# Minibinder mutations against a Phreatobacter gamma-glutamylcyclotransferase

The target is gamma-glutamylcyclotransferase from Phreatobacter, possibly a single domain of it.

Target sequence: MICFAYGTNMSRADMARRAPGARAVGIGRLAGHRLVVTRAGYLSVRRAPGGMVHGVLWRLTPRDLVRLDAYEGVGPGGYRRAVRPVLTAGGARAAIVYHGGRTVAGARLLRHPFEEAVLASAISWHLPVAALTGLRRLARNGFRG

Starting binder sequence: MEEERVRLVARIVSRLIRVYEDAKDFLKEVAKRRGLSPERVEAIEEVIDEIFEEPFEELDKLT

Folding the sequences together gives this model.
């Protein structure tokens, strides 16, 4: 099964620890969504017409899904899963998207080491400049509801 | 057509994940009631994981 990562799960090192059987597929885009910042300062996504979120696609084993669910804290008050179309150079893919947490206006992305890890991963995968600009904006200005 | 097909595949994947989770949850219930050892639970989980690996891989190819 395919998972779409837009935060620290884009990190090859972090993903190797969290989901050892995961294999990189490539980069992708989640249309109709935008990045948001949770109250705790982590990233999530929310539906937003005309929005776009850039990230990385991973192929997971069934056991890796269980491991990621535990890492993401899937359940009440934690993150949730949805399966959504994600656009790639080779066409659209059905991918798992983790989302959740409460969002608040003015929430700021946690700085070290979270922001650095996300930006480093985005650069390492050669995500478009628009993706880097969006991440930096969230880190400096916070989420604007 | 491509958009409609991927949305259908996404719905199917979502349902298959639920079936997989139900199998795991049922195993947890049986393990608690019957006092299954951790080693036996792990062996059964491996079988569940193996059974579900191929259907998920095949669905990945449909996009």
């Amino acid at each position: 099964m395919i998972c779409f990562a837009y935060g620290t799960n884009m990190s090859r090192a972090d993903m190797a620890r969290r989901a050892p059987g995961a294999r990189a597929v490539g980069i992708g885009r989640l249309a109709g969504h935008r990045l948001v910042v949770t109250r705790a300062g982590y990233l999530s996504v929310r539906r937003a017409p005309g929005g776009m979120v850039h990230g990385v696609l991973w192929r997971l084993t069934p056991r890796d899904l269980v491991r990621l669910d535990a890492y993401e804290g899937v359940g009440p008050g934690g993150y949730r899963r949805a399966v959504r179309p994600v656009l790639t150079a080779g066409g659209a893919r059905a991918a798992i998207v983790y989302h959740g947490g409460r969002t608040v206006a003015g929430a700021r992305l946690l700085r070290h080491p979270f922001e650095e890890a996300v930006l480093a991963s985005a650069i390492s995968w050669h995500l478009p400049v628009a993706a880097l600009t969006g991440l930096r904006r969230l880190a400096r200005n916070g989420f604007r509801g | 057509m491509e958009e409609e097909r991927v949305r259908l595949v996404a719905r199917i994947v979502s349902r298959l994940i639920r079936v997989y989770e139900d199998a795991k949850d049922f195993l947890k219930e049986v393990a608690k009631r019957r006092g299954l050892s951790p080693e036996r639970v792990e062996a059964i989980e491996e079988v569940i994981d193996e059974i579900f690996e191929e259907p998920f891989e095949e669905l990945d190819k449909l996009t």

All structures and outcomes here are computational predictions and have not been tested experimentally.

## V13I+E53R+F56K

Once V13I+E53R+F56K is made in the starting binder, the predicted interaction with the target is severely undermined. Originally, V13 in binder helix 1 rests against target V83, while E53 and F56 in helix 2 meet target P62 and M1. The variant has no reliable pose. New positive charges near target R59 and R63 may be unfavorable, but the three mutations cannot be judged separately.

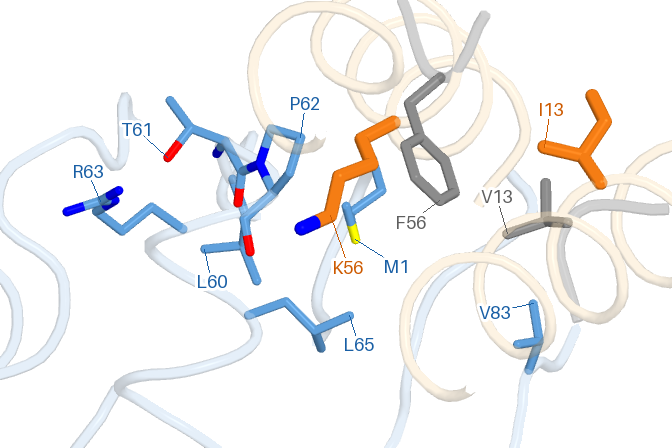
F56K and V13I are overlaid on the earlier pose near target M1, P62 and V83, with old side chains gray, new ones orange and target residues blue. Here and below, any dashes link polar atoms that lie close in one sampled model; the text goes by what most predictions agree on, which may be fewer bonds.

## R7Q+E21L

As a result of R7Q+E21L, predicted affinity decreases. In helix 1, R7 only grazes target P85, while E21 forms a salt bridge with target R81 but lies near the like-charged target D69. Leucine can neither repel nor pair with these charges, so losing the bridge may outweigh the relief. Without a dependable pose, this remains conjecture.

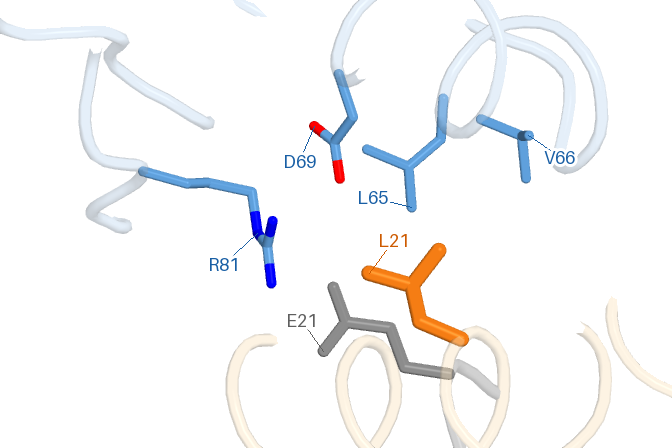
E21L is shown with target L65, V66, D69 and R81.

## V6A

The V6A variant's predicted affinity rises above that of the running best, still the starting binder. Alanine in helix 1 retains both of valine's contacts, with target P85 and A92. The smaller side chain may let the helix sit more comfortably against the target, and alanine also favors helical structure. V6A is carried forward.

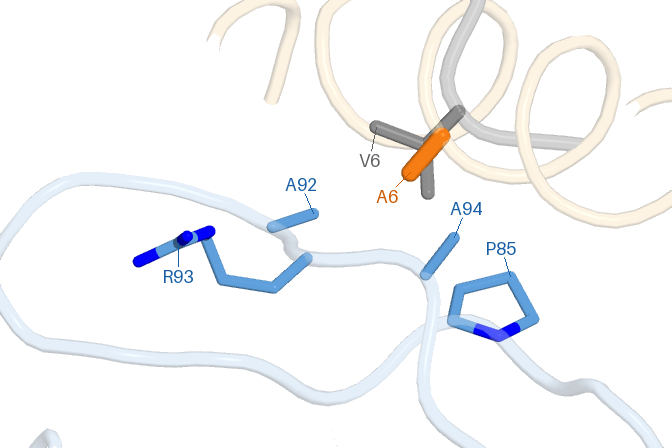
V6A is shown with target P85, A92, R93 and A94.

## E3Y+S14G

With E3Y+S14G in place, the modelled interaction is strengthened. Near the start of helix 1, E3 contacts target P85, whereas Y3 covers both target P85 and L87, a nonpolar patch suited to an aromatic ring. Binder position 14 only brushes target V83 as either serine or glycine. The contacts point toward the tyrosine, although it is not tested alone. Both mutations are kept.

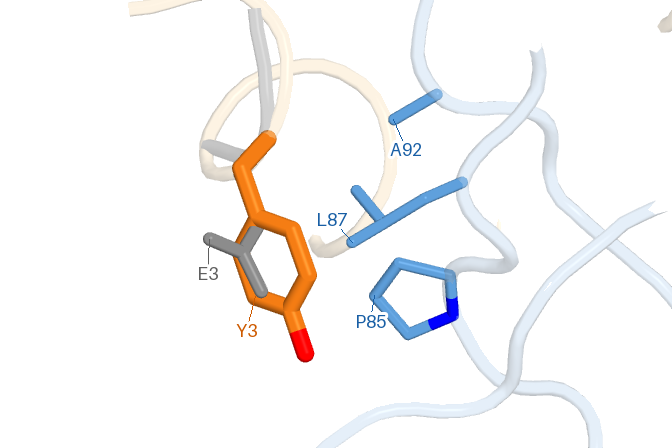
E3Y is shown with target P85, L87 and A92.

## E42Y+E45P

E42Y+E45P causes a large decrease in predicted affinity. In helix 2 of the running best, E42 forms a salt bridge with target R63, which E45 touches only lightly. The variant cannot be placed with confidence. Tyrosine removes the charge pair, and proline, lacking a backbone amide hydrogen, may distort the helix.

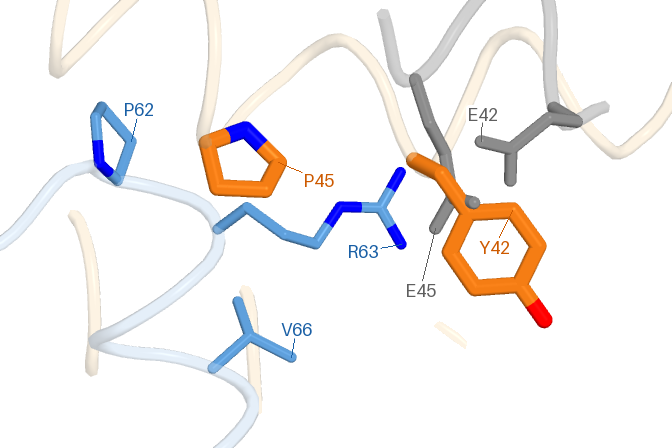
E42Y and E45P are overlaid on the earlier pose near target P62, R63 and V66.

## R7A+V13M+E21F

The R7A+V13M+E21F variant is expected to bind more tightly than the running best. All three sites lie in helix 1. A7 keeps the arginine's contact with target P85, and the longer M13 reaches target M1 as well as V83. F21 trades the glutamate's salt bridge and charge repulsion for packing against target L65, V66, D69 and R81. Its broad ring may fill this site in a way that leucine could not, though no single mutation can be credited.

Elsewhere, binder A10, I17 and F56 gain contacts with target A94, R81 and P62, respectively, while binder D60 leaves target I2. All three mutations are carried forward.

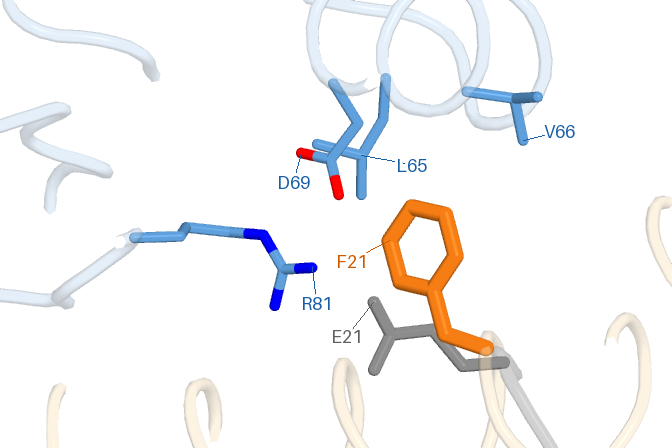
E21F is shown with target L65, V66, D69 and R81.

## E42K

Once E42K is made, the predicted interaction stays about as strong as in the running best. The mutation replaces the salt bridge between helix 2 and target R63 with two neighboring positive charges. That this reversal is tolerated suggests the bridge contributes little, and that proline was the likelier problem in E42Y+E45P. The binder retains E42.

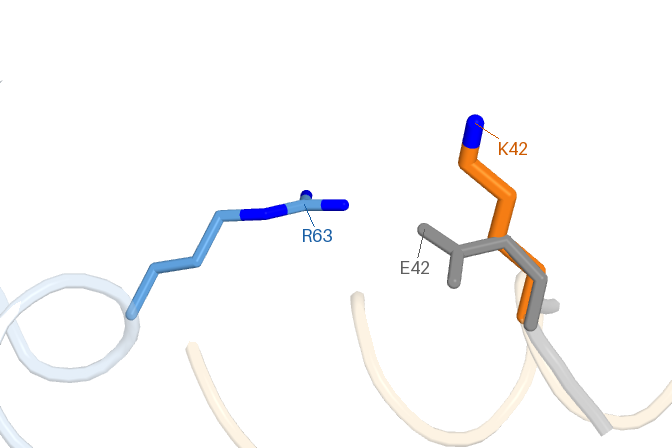
E42K is shown with target R63.

## A6M+F21D+E53D

As a result of A6M+F21D+E53D, computed affinity falls sharply. Beforehand, binder A6 sits against target A92 and R93, F21 covers target L65, V66, D69 and R81, and E53 skims target P62. No trustworthy pose emerges for the variant. Methionine may crowd the position 6 site, while aspartate at 21 gives up the ring and could return a negative charge to the vicinity of target D69.

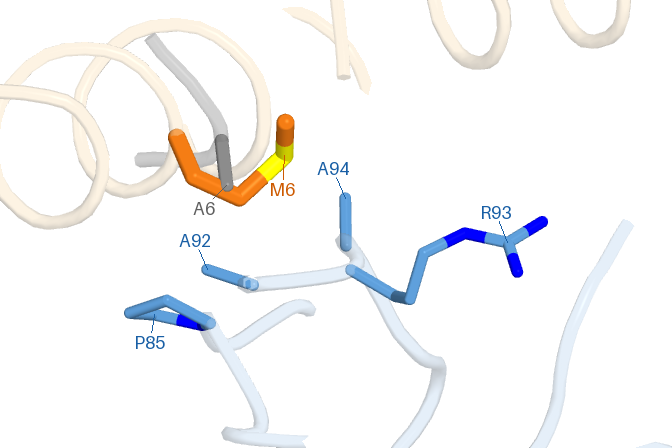
A6M is shown with target P85, A92, R93 and A94.

## K24L+E46R

The K24L+E46R variant's predicted affinity exceeds that of the running best. In helix 1, K24 lightly touches target V66, and L24 lightly touches both target V66 and R63. In helix 2, E46 grazes target R63, whereas R46 has no persistent contact. Nearby, binder E45 now packs against target R63 and binder E42 loses its bridge to it. Binder D60 also regains a salt bridge with target R59 seen in the starting design.

Leucine may suit the valine and arginine neighbors better than lysine does, but such faint contacts do not clearly explain the gain. Both mutations are kept.

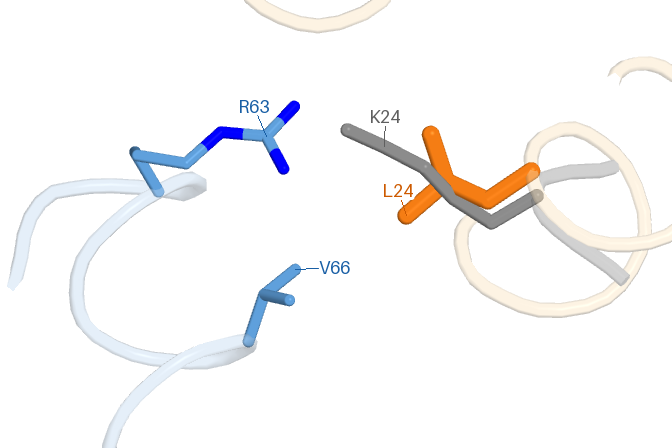
K24L is shown with target R63 and V66.

## E42K+E53D

After E42K+E53D, the modelled interaction is essentially preserved. In helix 2, position 42 now makes no lasting contact as either residue, and the shorter D53 still meets target P62 as E53 does. This suggests that E53D was not the main liability in A6M+F21D+E53D. Neither mutation is adopted.

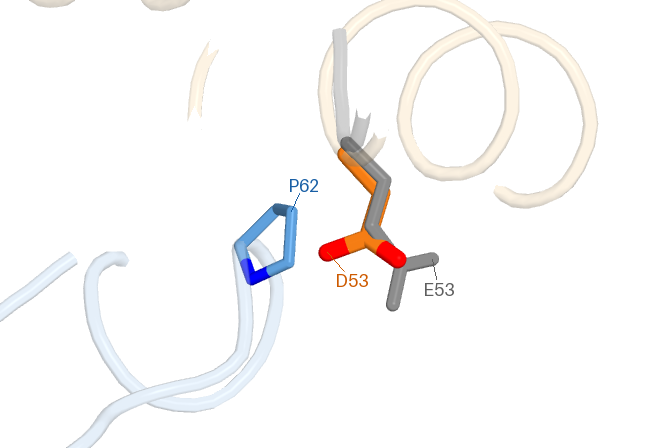
E53D is shown with target P62.

## G14R+Y20H

G14R+Y20H lowers the predicted affinity. In helix 1, Y20 hydrogen bonds to the backbone of target P62 and packs against target P62 and V66. The shorter histidine keeps only the P62 packing. Binder R14 makes fuller contact with target V83 than glycine does, and binder D49 gains packing against target R63. These additions apparently fail to replace the tyrosine's interactions, although a cost from R14 cannot be excluded.

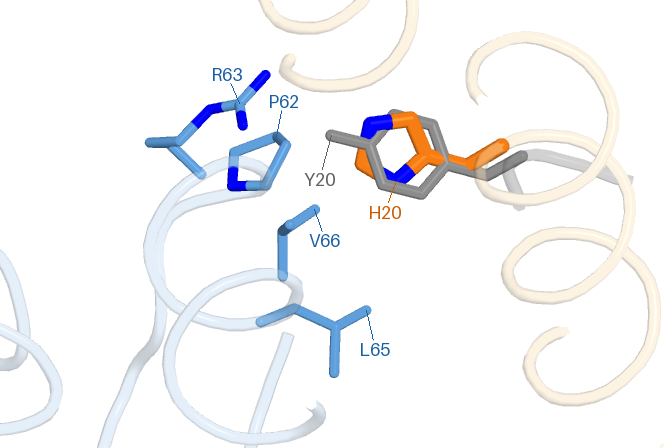
Y20H is shown with target P62, R63, L65 and V66.

## A6I

The A6I variant's predicted affinity sinks below that of the running best. Isoleucine keeps alanine's contacts with target P85, A92 and R93 and adds target A94, but binder V9 loses its own contact with that residue. The branched side chain may prop helix 1 away from the target strand. Together with V6A, this indicates that a small residue fits best here, even when a larger one touches more of the target.

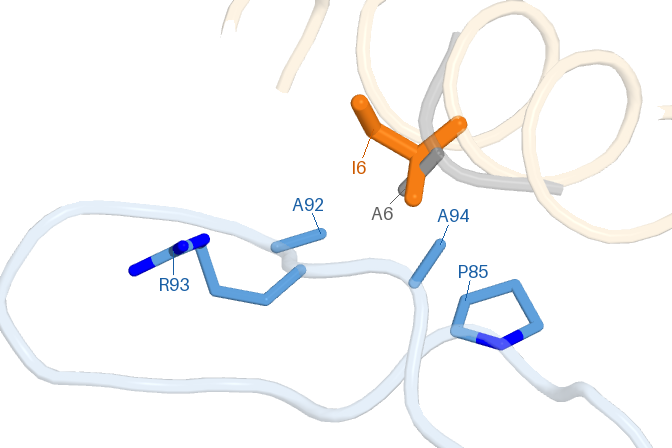
A6I is shown with target P85, A92, R93 and A94.

## L8E+K32R

Once L8E+K32R is made, the predicted interaction is largely unchanged. Neither helix 1 position engages the target consistently before or after mutation, which probably explains why even an added charge is tolerated. The running best stands.

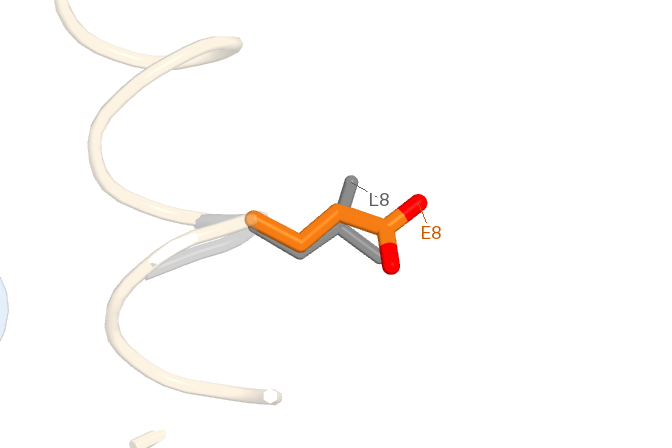
L8E is shown with no target residue close enough to draw.

## Y3N+E45L

As a result of Y3N+E45L, predicted affinity drops steeply. Binder Y3 covers target P85 and L87, but the small, polar N3 only brushes P85. In helix 2, L45 packs against target R63 as E45 does. Binder E2 gains a hydrogen bond to the backbone of target A92, binder A6 loses target R93, and binder D49 shifts its packing from target P62 to R63. Loss of the aromatic cover is a plausible cause, consistent with E3Y+S14G, though removing the acid beside target R63 may also contribute.

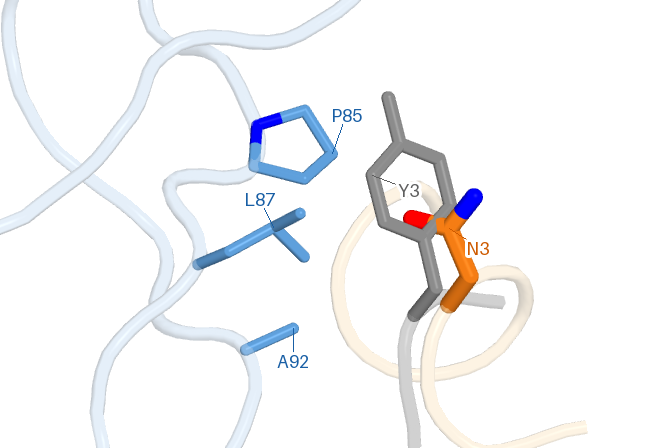
Y3N is shown with target P85, L87 and A92.

## L27A+V47E

The L27A+V47E variant's computed affinity stays roughly level with the running best. Position 27 in helix 1 and position 47 in helix 2 have no stable target contacts in either design. Binder E45 stops packing against target R63 at no evident cost, suggesting that this contact is dispensable. The mutations are not retained.

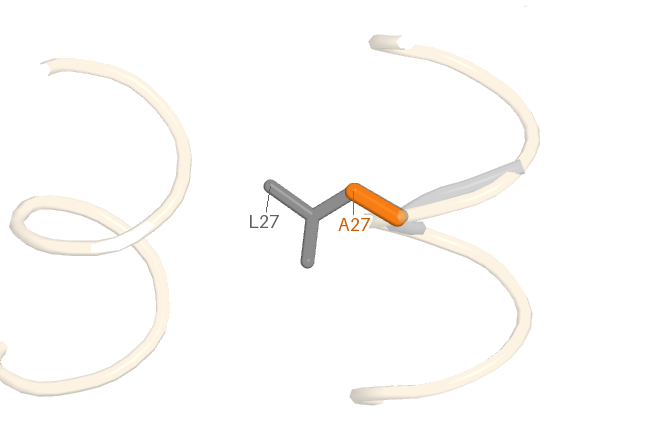
L27A is shown with no target residue near enough to appear.

## A6R+V9I

With A6R+V9I, the predicted interaction is greatly weakened. Binder A6 nestles against target P85, A92 and R93, whereas R6 contacts target G91 and A92. One turn along helix 1, I9 loses the contact that V9 makes with target A94. The long, charged arginine probably cannot fit the space alanine occupies, in line with the other enlargements at position 6, but the effect of V9I is not separated.

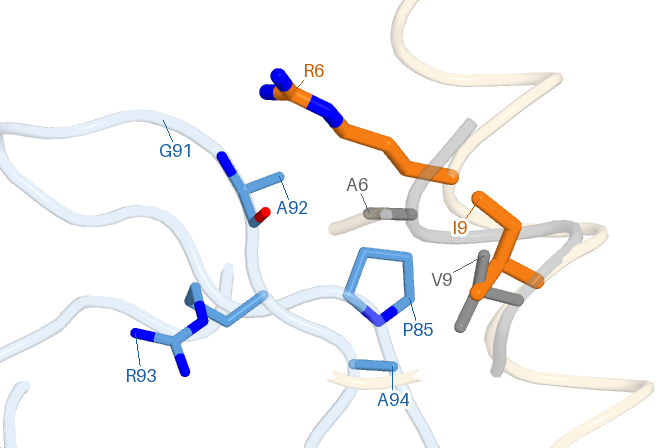
A6R and V9I are shown with target P85, G91, A92, R93 and A94.

## F21T+E45D

As a result of F21T+E45D, affinity is predicted to decrease. In place of the F21 ring's packing against target L65, V66, D69 and R81, threonine makes only glancing contact with the last two. Binder D45 forms a salt bridge with target R63, where E45 simply packs. Binder Y20 gains target L65, and binder D49 loses target P62. The new bridge seems unable to compensate for the vacated aromatic site, and the running best is unchanged.

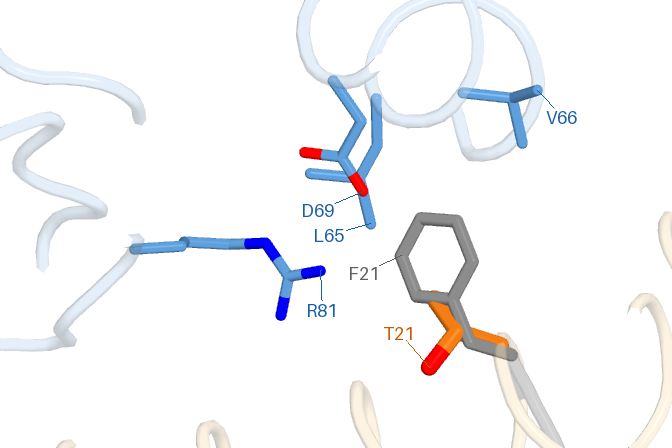
F21T is shown with target L65, V66, D69 and R81.

## Final design and target preferences

The best design carries E3Y+V6A+R7A+V13M+S14G+E21F+K24L+E46R. It has a confidently modelled interface and is predicted to bind far better than the starting binder.

Final binder sequence: MEYERAALVARIMGRLIRVYFDALDFLKEVAKRRGLSPERVEAIERVIDEIFEEPFEELDKLT

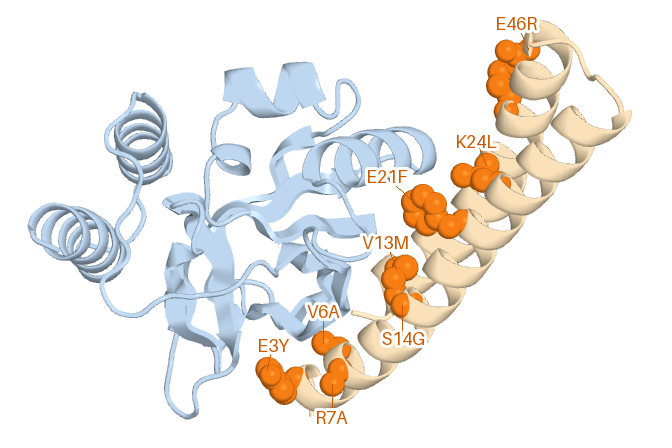
The final complex is shown with the target pale blue, the binder pale orange and side chains that differ from the start as orange spheres.

The predictions favor a largely nonpolar helix 1 face with side chains sized to each site. They favor tyrosine at binder position 3, over target P85 and L87, and a small alanine at position 6, against target P85, A92 and R93. Binder V9, A10, M13 and I17 continue this face across target A94, V83, M1 and I96. Aromatic residues are preferred at binder positions 20 and 21, with tyrosine hydrogen bonding to the backbone of target P62 and phenylalanine spanning target L65, V66, D69 and R81. Apart from position 6, these preferences are inferred from combined mutations.

On helix 2, the favored design places F56 against target M1 and P62, and an acidic side chain at 53 against target P62. Binder D49 and D60 pair with target R63 and R59, although neither is tested by mutation. Binder positions 8, 27, 32, 42 and 47 appear tolerant of change.

The predictions argue against bulk at binder position 6 and smaller polar replacements for the rings at 3, 20 and 21. They also disfavor designs with proline at 45 or positive charges at both 53 and 56.